A lysine on a short loop between two strands stands out on this site of a CSD domain-containing protein from Lentilactobacillus. Nearby lie a glutamate and a patch of phenylalanines.

Target sequence: MLYGKVKTYNAKNGFGFISQDRGDDLFFFKNAFHGEDYAKIVPGVRVGYVVVEGQKGPQAAKGKLLPKRVNNCIQNGIFVEYNY

Starting antibody Fv: VH: QVQLVESGGGVVRPGRSLRLSCAASGFTSNNGSYNWVRQAPGKGLEWVAYIGALGKTIYYRDSVKGRFTISRDDSKNTLYLQMNSLRTEDTAVYYCARSSWYLDKSTGEPQAREVWGLGTTVTVSS VL: DIVMTQSPLSLSVTPGEPASISCRSSQSVVDSNGNTFLDWYLQKPGHSPQLLIYLVSFRASGVPDRFSGSGSGTEYTLKISRVEAEDVGVYYCMQSVTDSYTFGQGTKLEIK

Backbone model:
């Protein structure tokens, strides 16, 4: 499984690009993801996927939205979690 | 400036072979898929073959299966069509076309981009 | 193979007037992922073909907004809102849904 984050997504048209952790930006149709996840597809969301050959070039398939990466830090002696 | 240049066309008798090349230049990645499309004199467009960006998915029109082989060599940025057992009905101008998904920086929207070569002429006559 | 049938096969249009070309497929052009791979091409006289419209309704890069595509099921339409002299040529619809891609017969557009 490969990893990246949503770079762009047009919810009206149903396609976008993934900024891959390694390699060029990768096209996706929303149907690469499960239907329950459509509203959650926004720029910056981390995703897992595979690359398949589409009619007009490579595209993502078997898309999974990943949980936000949790960055731990110490603030006033208290362990704080945030991801932005 | 992206460009596709076909070569390898010629005049041959039926049953002979030709190898067409399509040299790609100016592209910044190997993320394109290719098609060969042909056009007989005075006729419409006819799709011939497809090869995916990873070189794994390959399709042929039924009339060329077993006779034609599409391939790509990304180290040379070149697409090929090996044409064996040529027939008179294969006479046409052969175009290569490269498609890719493209992010339009001015709109921020995904788009399809497609580049065509000028074609190379294949004549099969007895 | 999916047969793509265009009508009319030829049309002659006064500059500034609209034009409409239809394309009917012999079966669905929706792929297994729900995407409709129905494209439109223009071949100008003496030139290679160029992509105009992809996925039924999206204009390719550099294509003027007077070109629009629409349709569903097995019927699709290319419209030109105001024909210009540079629009002369042969228009083709094409499906890339199956493992055997097919073009329509072509529609020749001329200026009156």
């Amino acid at each position: 499984m490969l990893y990246g984050k949503v770079k762009t997504y047009n919810a009206k048209n149903g396609f976008g690009f993934i900024s891959q952790d390694r390699g060029d930006d990768l096209f996706f149709f929303k149907n690469a993801f499960h239907g329950e996840d459509y509203a959650k597809i926004v720029p910056g969301v981390r995703v897992g996927y595979v690359v398949v050959e589409g009619q007009k070039g490579p595209q993502a398939a078997k898309g999974k939205l990943l949980p936000k990466r949790v960055n731990n830090c110490i603030q006033n002696g208290i362990f704080v979690e945030y991801n932005y | 400036q992206v460009q596709l240049v076909e070569s390898g066309g010629g005049v041959v008798r039926p049953g002979r072979s030709l190898r067409l090349s399509c040299a790609a230049s100016g592209f910044t990645s190997n993320n394109g898929s290719y098609n060969w499309v042909r056009q007989a004199p005075g006729k419409g467009l006819e799709w011939v073959a497809y090869i995916g960006a990873l070189g794994k998915t390959i399709y042929y029109r039924d009339s060329v299966k077993g006779r034609f082989t599409i391939s790509r060599d990304d180290s040379k940025n070149t697409l090929y069509l090996q044409m064996n057992s040529l027939r008179t009905e294969d006479t046409a101008v052969y175009y290569c076309a490269r498609s890719s998904w493209y992010l339009d920086k001015s709109t921020g929207e995904p788009q399809a981009r497609e580049v065509w070569g000028l074609g190379t002429t294949v004549t099969v006559s007895s | 193979d999916i047969v793509m049938t265009q009508s009319p096969l030829s049309l002659s249009v006064t500059p500034g007037e609209p034009a409409s070309i239809s394309c009917r497929s012999s079966q669905s052009v929706v792929d297994s992922n729900g995407n409709t791979f129905l494209d439109w091409y223009l071949q100008k006289p003496g030139h290679s073909p160029q992509l105009l419209i992809y996925l039924v309704s999206f204009r390719a890069s550099g294509v003027p907004d007077r070109f629009s595509g629409s349709g569903s099921g097995t019927e699709y339409t290319l419209k030109i809102s105001r024909v210009e002299a540079e629009d002369v040529g042969v228009y083709y619809c094409m499906q890339s849904v199956t493992d055997s891609y097919t073009f329509g017969q072509g529609t020749k557009l001329e200026i009156k």

All structures here are predicted, and every outcome comes from scoring their interfaces rather than from measurement. Binder residues are marked HC (heavy chain) or LC (light chain), and unmarked residues belong to the target. Numbering runs sequentially along each chain. Each step makes replacements in the reference, the best design so far, and is judged against it.

What does HC Leu54Phe do in CDR-H2, where the leucine rests against target Glu53 and hydrogen bonds to it through its backbone?

Prediction: The variant outperforms the start in silico and becomes the reference. Phenylalanine keeps both interactions and also reaches Val51 and Pro58, so the gain probably comes from covering more nonpolar surface.

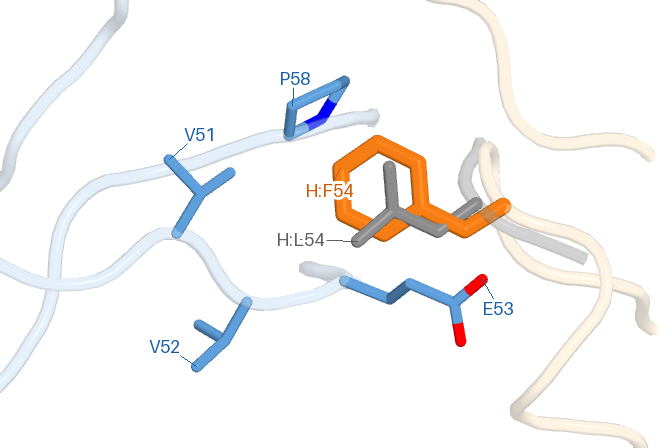
HC Leu54Phe, with the old side chain gray, the new one orange, and target Val51, Val52, Glu53 and Pro58 blue. Each close-up shows one of several predicted models, with close polar atoms joined by dashes; the text follows the consensus of the predictions, so the two can differ.

How does HC Lys56His fare with LC Tyr101Ser? The lysine's backbone bonds to Glu53, while the CDR-L3 tyrosine only grazes Gln55.

Prediction: The pair ranks worse and is dropped. Histidine keeps the bond and leans on Glu53, but LC Ser96 loses its backbone hydrogen bond to Gln55. The tyrosine may help hold CDR-L3 in position.

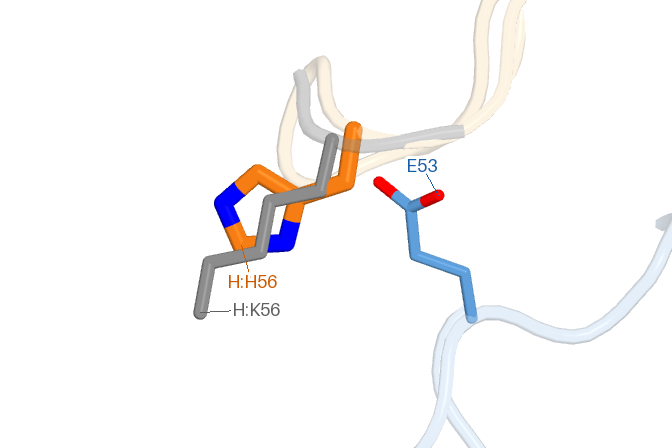
HC Lys56His beside target Glu53.

What follows from HC Tyr102Val and LC Phe58Asn, given that the CDR-H3 tyrosine hardly meets Phe17 and the CDR-L2 phenylalanine lies against Asn13 and Phe15?

Prediction: Binding is more likely, by the model, and both replacements carry forward. Asparagine hydrogen bonds to Asn13 while still touching Phe15, and valine stays peripheral. A polar partner plausibly suits Asn13, although neither replacement is tested alone.

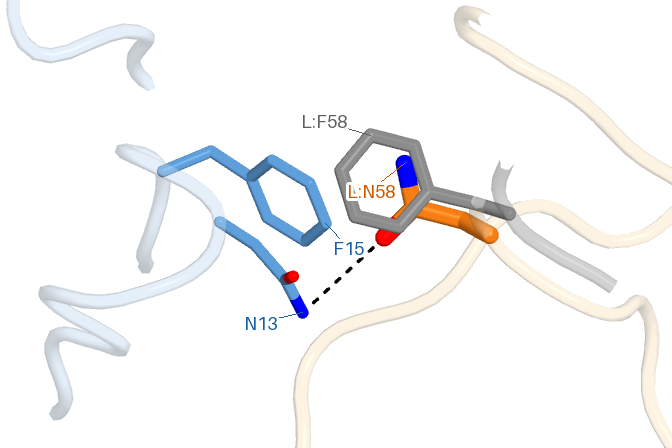
LC Phe58Asn with target Asn13 and Phe15.

What about HC Gly52Met, HC Ser99Ala and HC Pro110Glu? The glycine skims Glu53, the serine touches target Lys56, and the proline covers Phe15, Gly16 and Phe17.

Prediction: This step ranks far worse and is discarded. The model cannot place the binder reliably, so new contacts are unknown. A charge on the aromatic patch, or crowding where glycine sat, could be responsible.

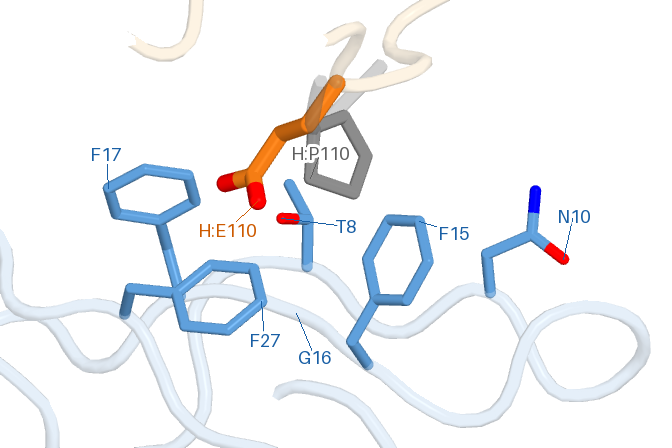
HC Pro110Glu, laid onto the earlier design's pose, near target Phe15, Gly16 and Phe17.

How do HC Ala53Asn, HC Trp101Tyr and LC Phe37Ser act together? The alanine meets Pro58; the CDR-H3 tryptophan spans Phe27, Phe29, Lys56 and Gly57; and the CDR-L1 phenylalanine contacts Phe29, Gln55 and Lys56.

Prediction: The variant is far inferior by the score, so the reference stands. Asparagine adds contact with Gly57 and serine bonds to Gln55, but neither tyrosine nor serine reaches Phe29. Uncovering that ring is a likely cost.

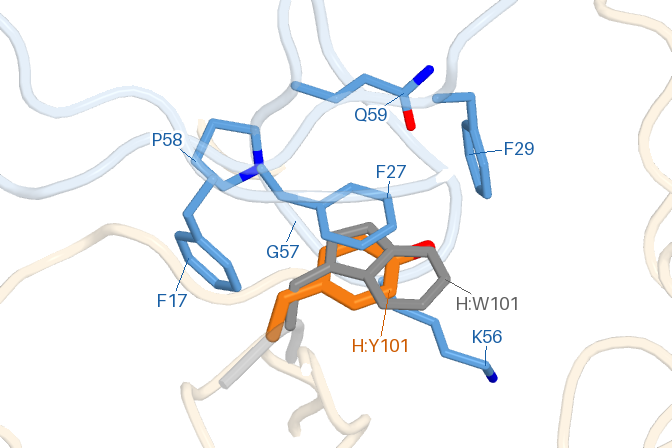
HC Trp101Tyr among target Phe17, Phe27, Phe29 and Lys56.

And HC Ala53Tyr, HC Gly55Glu and LC Phe37His? The alanine touches Pro58, the glycine's backbone bonds to Glu53, and the phenylalanine adjoins Phe29, Gln55 and Lys56.

Prediction: They underperform by a wide margin in silico and are left behind. Glu53 gains bonds from HC Tyr50 and HC Tyr53 but loses those from HC positions 55 to 57, while histidine retains only Gln55. Both the disturbed CDR-H2 loop and the lost aromatic contact may matter.

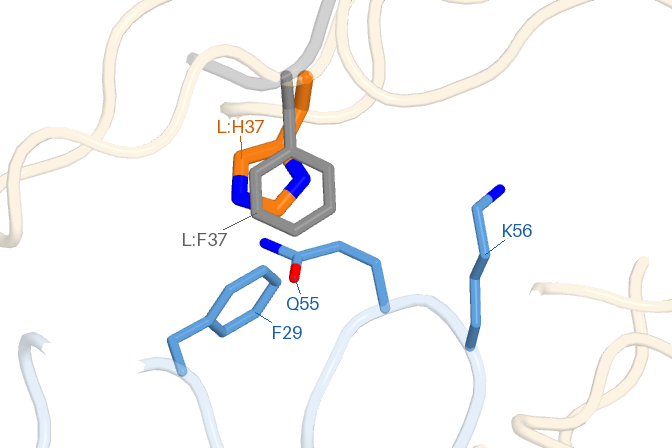
LC Phe37His facing target Phe29, Gln55 and Lys56.

What comes of HC Gln111Ser, LC Asn33Asp and LC Tyr54Phe? The glutamine brushes Phe15, the asparagine's backbone bonds to target Asn31, and the framework tyrosine scarcely reaches Phe15 and Lys56.

Prediction: Superior by the score, this design becomes the reference. Phenylalanine settles against Phe15, aspartate keeps the backbone bond, and serine makes no lasting contact. Closer ring packing is a reasonable explanation, though the credit cannot be divided among the three.

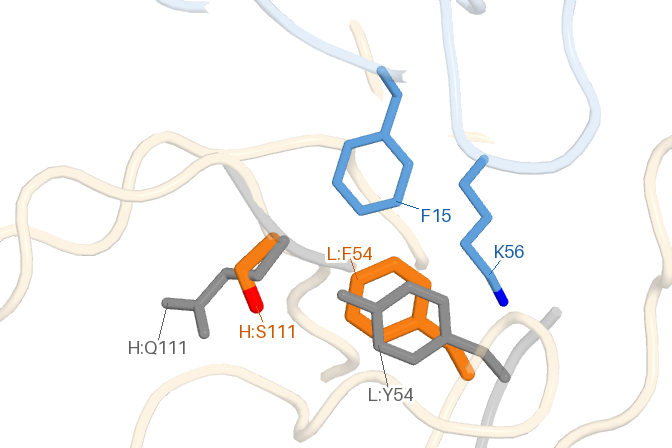
LC Tyr54Phe and HC Gln111Ser with target Phe15 and Lys56.

What happens with HC Ser99Asp and HC Ser100Thr in CDR-H3, where the first serine touches target Lys56 and the second bonds to it backbone to backbone?

Prediction: The ranking is about level, and the reference stays. Aspartate forms a salt bridge with Lys56, but the existing bridge from LC Asp39 disappears, as does the backbone bond. One charge partner seems simply to displace another.

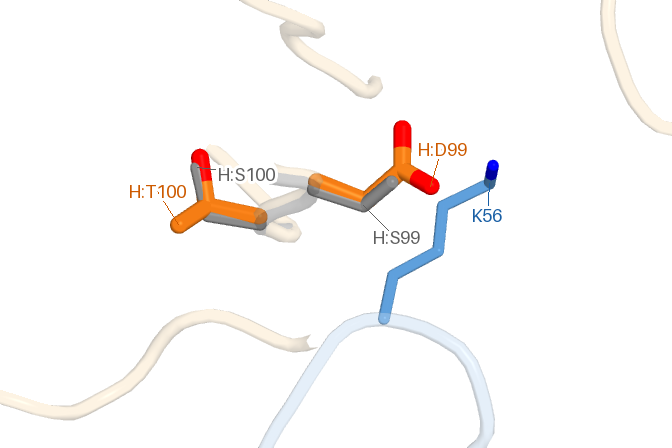
HC Ser99Asp and HC Ser100Thr around target Lys56.

Where do HC Asn31Tyr, HC Gly52Asn and HC Trp101Leu lead? The CDR-H1 asparagine rests on Pro58, the glycine skims Glu53, and the tryptophan now contacts Phe17, Phe27, Phe29, Lys56 and Gly57.

Prediction: The variant is far less likely to bind, by the model, and is set aside. No dependable arrangement of the complex emerges. Leucine may be too small to span the aromatic patch, but this step, like the other that leaves the pose uncertain, also replaces HC Gly52.

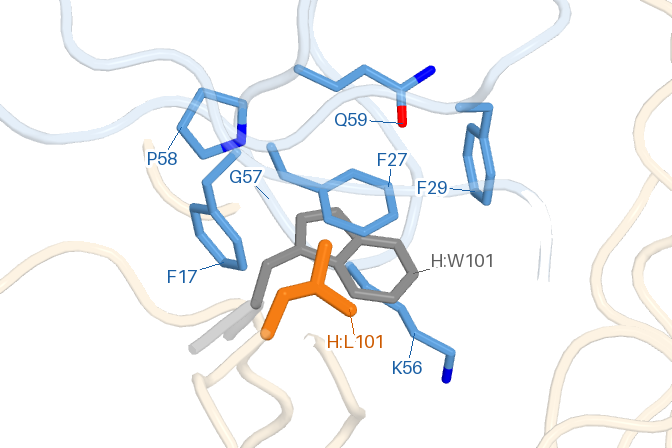
HC Trp101Leu with target Phe17, Phe27, Phe29 and Lys56.

What is the effect of HC Ser100Lys, HC Val102Ile and LC Asp39Tyr? The serine shares a backbone bond with target Lys56, the valine grazes Phe17, and the aspartate forms a salt bridge with Lys56.

Prediction: The combination ranks far worse and is not kept. Tyrosine touches Lys56 without balancing its charge, and the backbone bond goes too. Removing an acid while adding a positive charge nearby probably makes this pocket a poor home for the target's lysine.

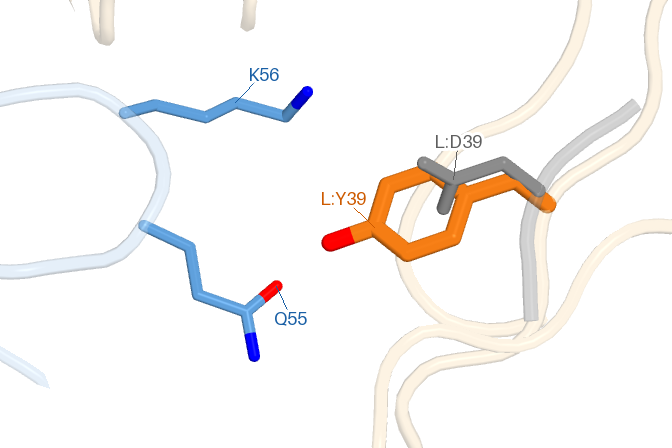
LC Asp39Tyr next to target Gln55 and Lys56.

How about HC Ser99Leu with HC Gly108Arg, where the serine adjoins target Lys56 and the glycine only just reaches Thr8?

Prediction: The pair underperforms in silico, leaving the reference in place. Leucine still touches Lys56, but HC Trp101 loses its backbone bond to that residue. Since arginine remains marginal, bulk beside the lysine is the likelier cause.

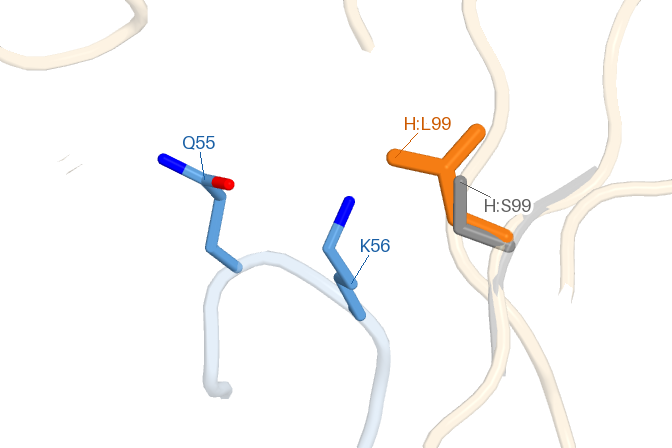
HC Ser99Leu beside target Gln55 and Lys56.

What if HC Phe54Leu accompanies HC Val102Lys? The phenylalanine covers Val51, Val52, Glu53 and Pro58, while the valine brushes Phe17.

Prediction: By the score this is far inferior, and it is dropped. Leucine keeps only Glu53, which supports the earlier case for a ring here. Lysine hardly meets Phe17, so the contacts do not show what it adds to the loss.

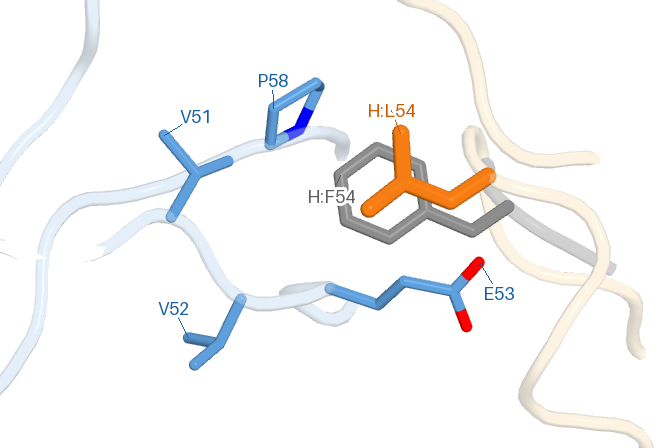
HC Phe54Leu against target Val51, Val52, Glu53 and Pro58.

How do HC Tyr50Phe and HC Thr57Lys fare? The tyrosine lies on Gln55 and bonds to the backbone of Gly54 and Gln55, and the threonine bonds to Glu53 through backbone and side chain.

Prediction: They perform about like the reference in silico and are not adopted. Phenylalanine keeps the packing without the hydroxyl's bonds, while lysine lies along Glu53 and still bonds to it. The hydroxyl may be dispensable, or lysine may compensate.

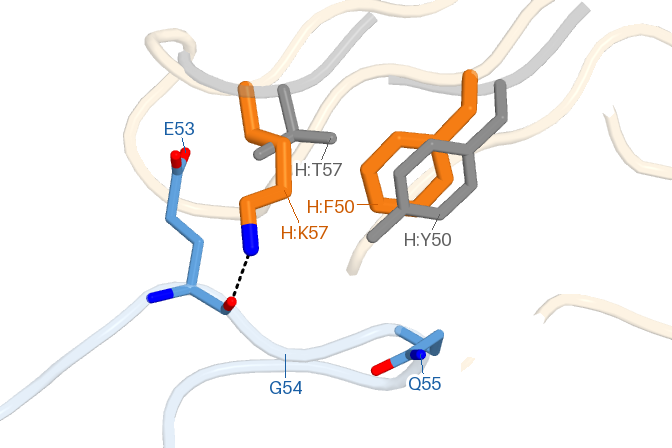
HC Tyr50Phe and HC Thr57Lys with target Glu53, Gly54 and Gln55.

What does LC Asp33Gln do in CDR-L1, where the aspartate's backbone bonds to target Asn31?

Prediction: Binding is about as likely, by the model, so aspartate stays. Glutamine makes the same bond, as asparagine does, presumably because a backbone contact asks little of the side chain.

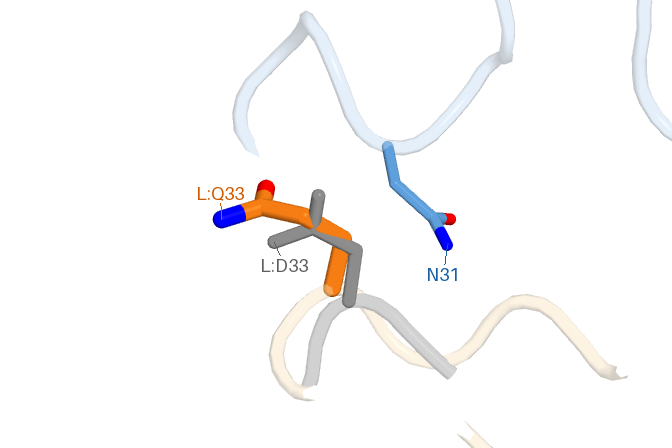
LC Asp33Gln near target Asn31.

What results from HC Trp101Tyr with LC Asn35Ile? The tryptophan spans Phe17, Phe27, Phe29, Lys56 and Gly57, and the asparagine touches Phe29.

Prediction: The variant roughly ties with the reference, which is retained. Tyrosine holds only Phe27 and Lys56, while isoleucine sits on Phe29. The earlier loss involving HC Trp101Tyr may therefore owe more to its companion replacements, unless isoleucine offsets a cost here.

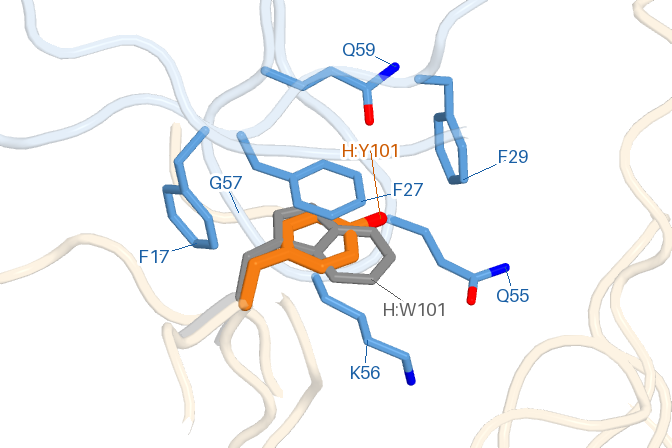
HC Trp101Tyr amid target Phe17, Phe27, Phe29 and Lys56.

And LC Val97Ser, at a CDR-L3 position that merely skims Gln55?

Prediction: The score hardly moves, and valine remains. Serine has no persistent contact, suggesting that this position contributes little.

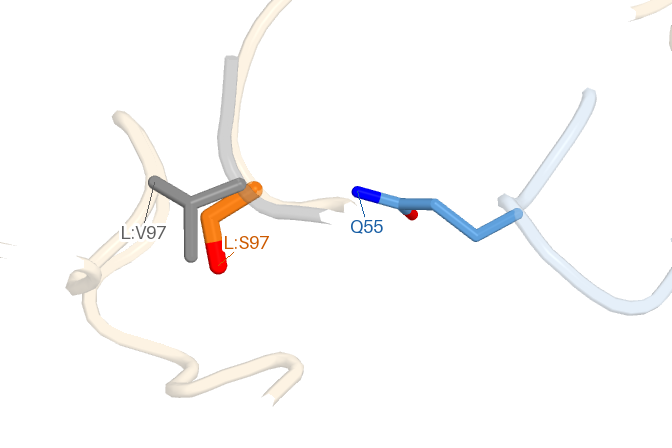
LC Val97Ser near target Gln55.

What happens when HC Ser100Gln replaces the serine whose backbone bonds to that of target Lys56?

Prediction: It ranks about the same and is not carried forward. Glutamine loses the bond and only grazes Lys56, so this bond alone appears expendable.

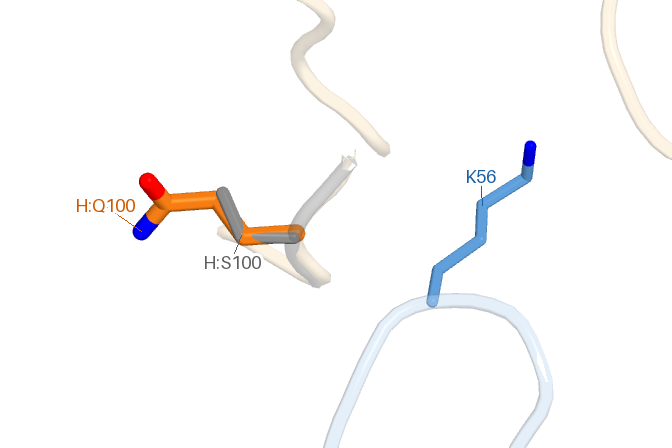
HC Ser100Gln beside target Lys56.

How do HC Ser33Thr, HC Ser99Asn and HC Leu103Tyr combine? Both serines touch target Lys56, the first also bonds to the Gln55 backbone, and the leucine lies over Lys7, Thr8 and Phe17.

Prediction: The design is less likely to bind, by the model, and the reference holds. Threonine keeps its bond and asparagine adds one to Lys56, but tyrosine loses Lys7 and HC Ser100 loses its backbone bond. These mixed changes do not clearly explain the result.

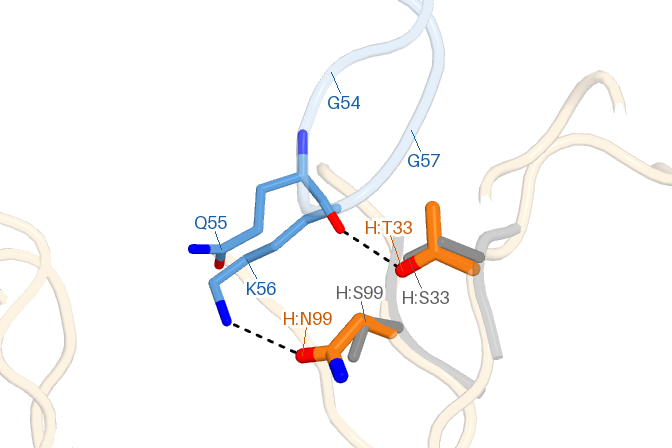
HC Ser33Thr and HC Ser99Asn with target Gly54, Gln55, Lys56 and Gly57.

The best design overall ranks far better than the start and has a confidently predicted interface. It carries HC Leu54Phe, HC Tyr102Val, HC Gln111Ser, LC Asn33Asp, LC Tyr54Phe and LC Phe58Asn.

Final sequence: VH: QVQLVESGGGVVRPGRSLRLSCAASGFTSNNGSYNWVRQAPGKGLEWVAYIGAFGKTIYYRDSVKGRFTISRDDSKNTLYLQMNSLRTEDTAVYYCARSSWVLDKSTGEPSAREVWGLGTTVTVSS VL: DIVMTQSPLSLSVTPGEPASISCRSSQSVVDSDGNTFLDWYLQKPGHSPQLLIFLVSNRASGVPDRFSGSGSGTEYTLKISRVEAEDVGVYYCMQSVTDSYTFGQGTKLEIK

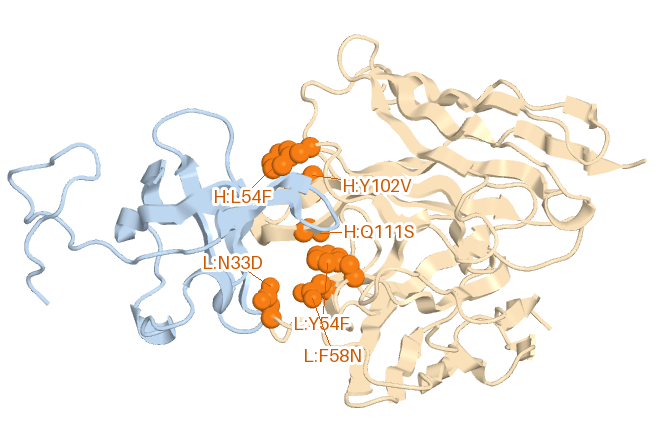
The whole final complex, with the target pale blue, the binder pale orange, and side chains that differ from the start as orange spheres.

What does this target want from a binder?

The predictions favor a pocket for target Lys56 with an acid at LC 39 and a small polar residue at HC 99. They favor phenylalanine at HC 54 over Val51 and Pro58, the only gain traced to a single replacement, within a CDR-H2 loop whose backbone bonds to Glu53. The phenylalanine patch is best covered by aromatic rings at HC 101, LC 37 and LC 54, alongside HC Leu103 and HC Pro110, with polar LC Asn58 meeting Asn13 at its edge. LC 33, LC 97 and HC 100 each tolerate some change.

The cautions come from combined replacements and are less certain. The predictions argue against replacing HC Gly52 or HC Gly55, enlarging HC Ala53, crowding target Lys56 or leaving it without an acid, making LC 37 polar, and putting charges at HC 102 or HC 110 beside the aromatic patch.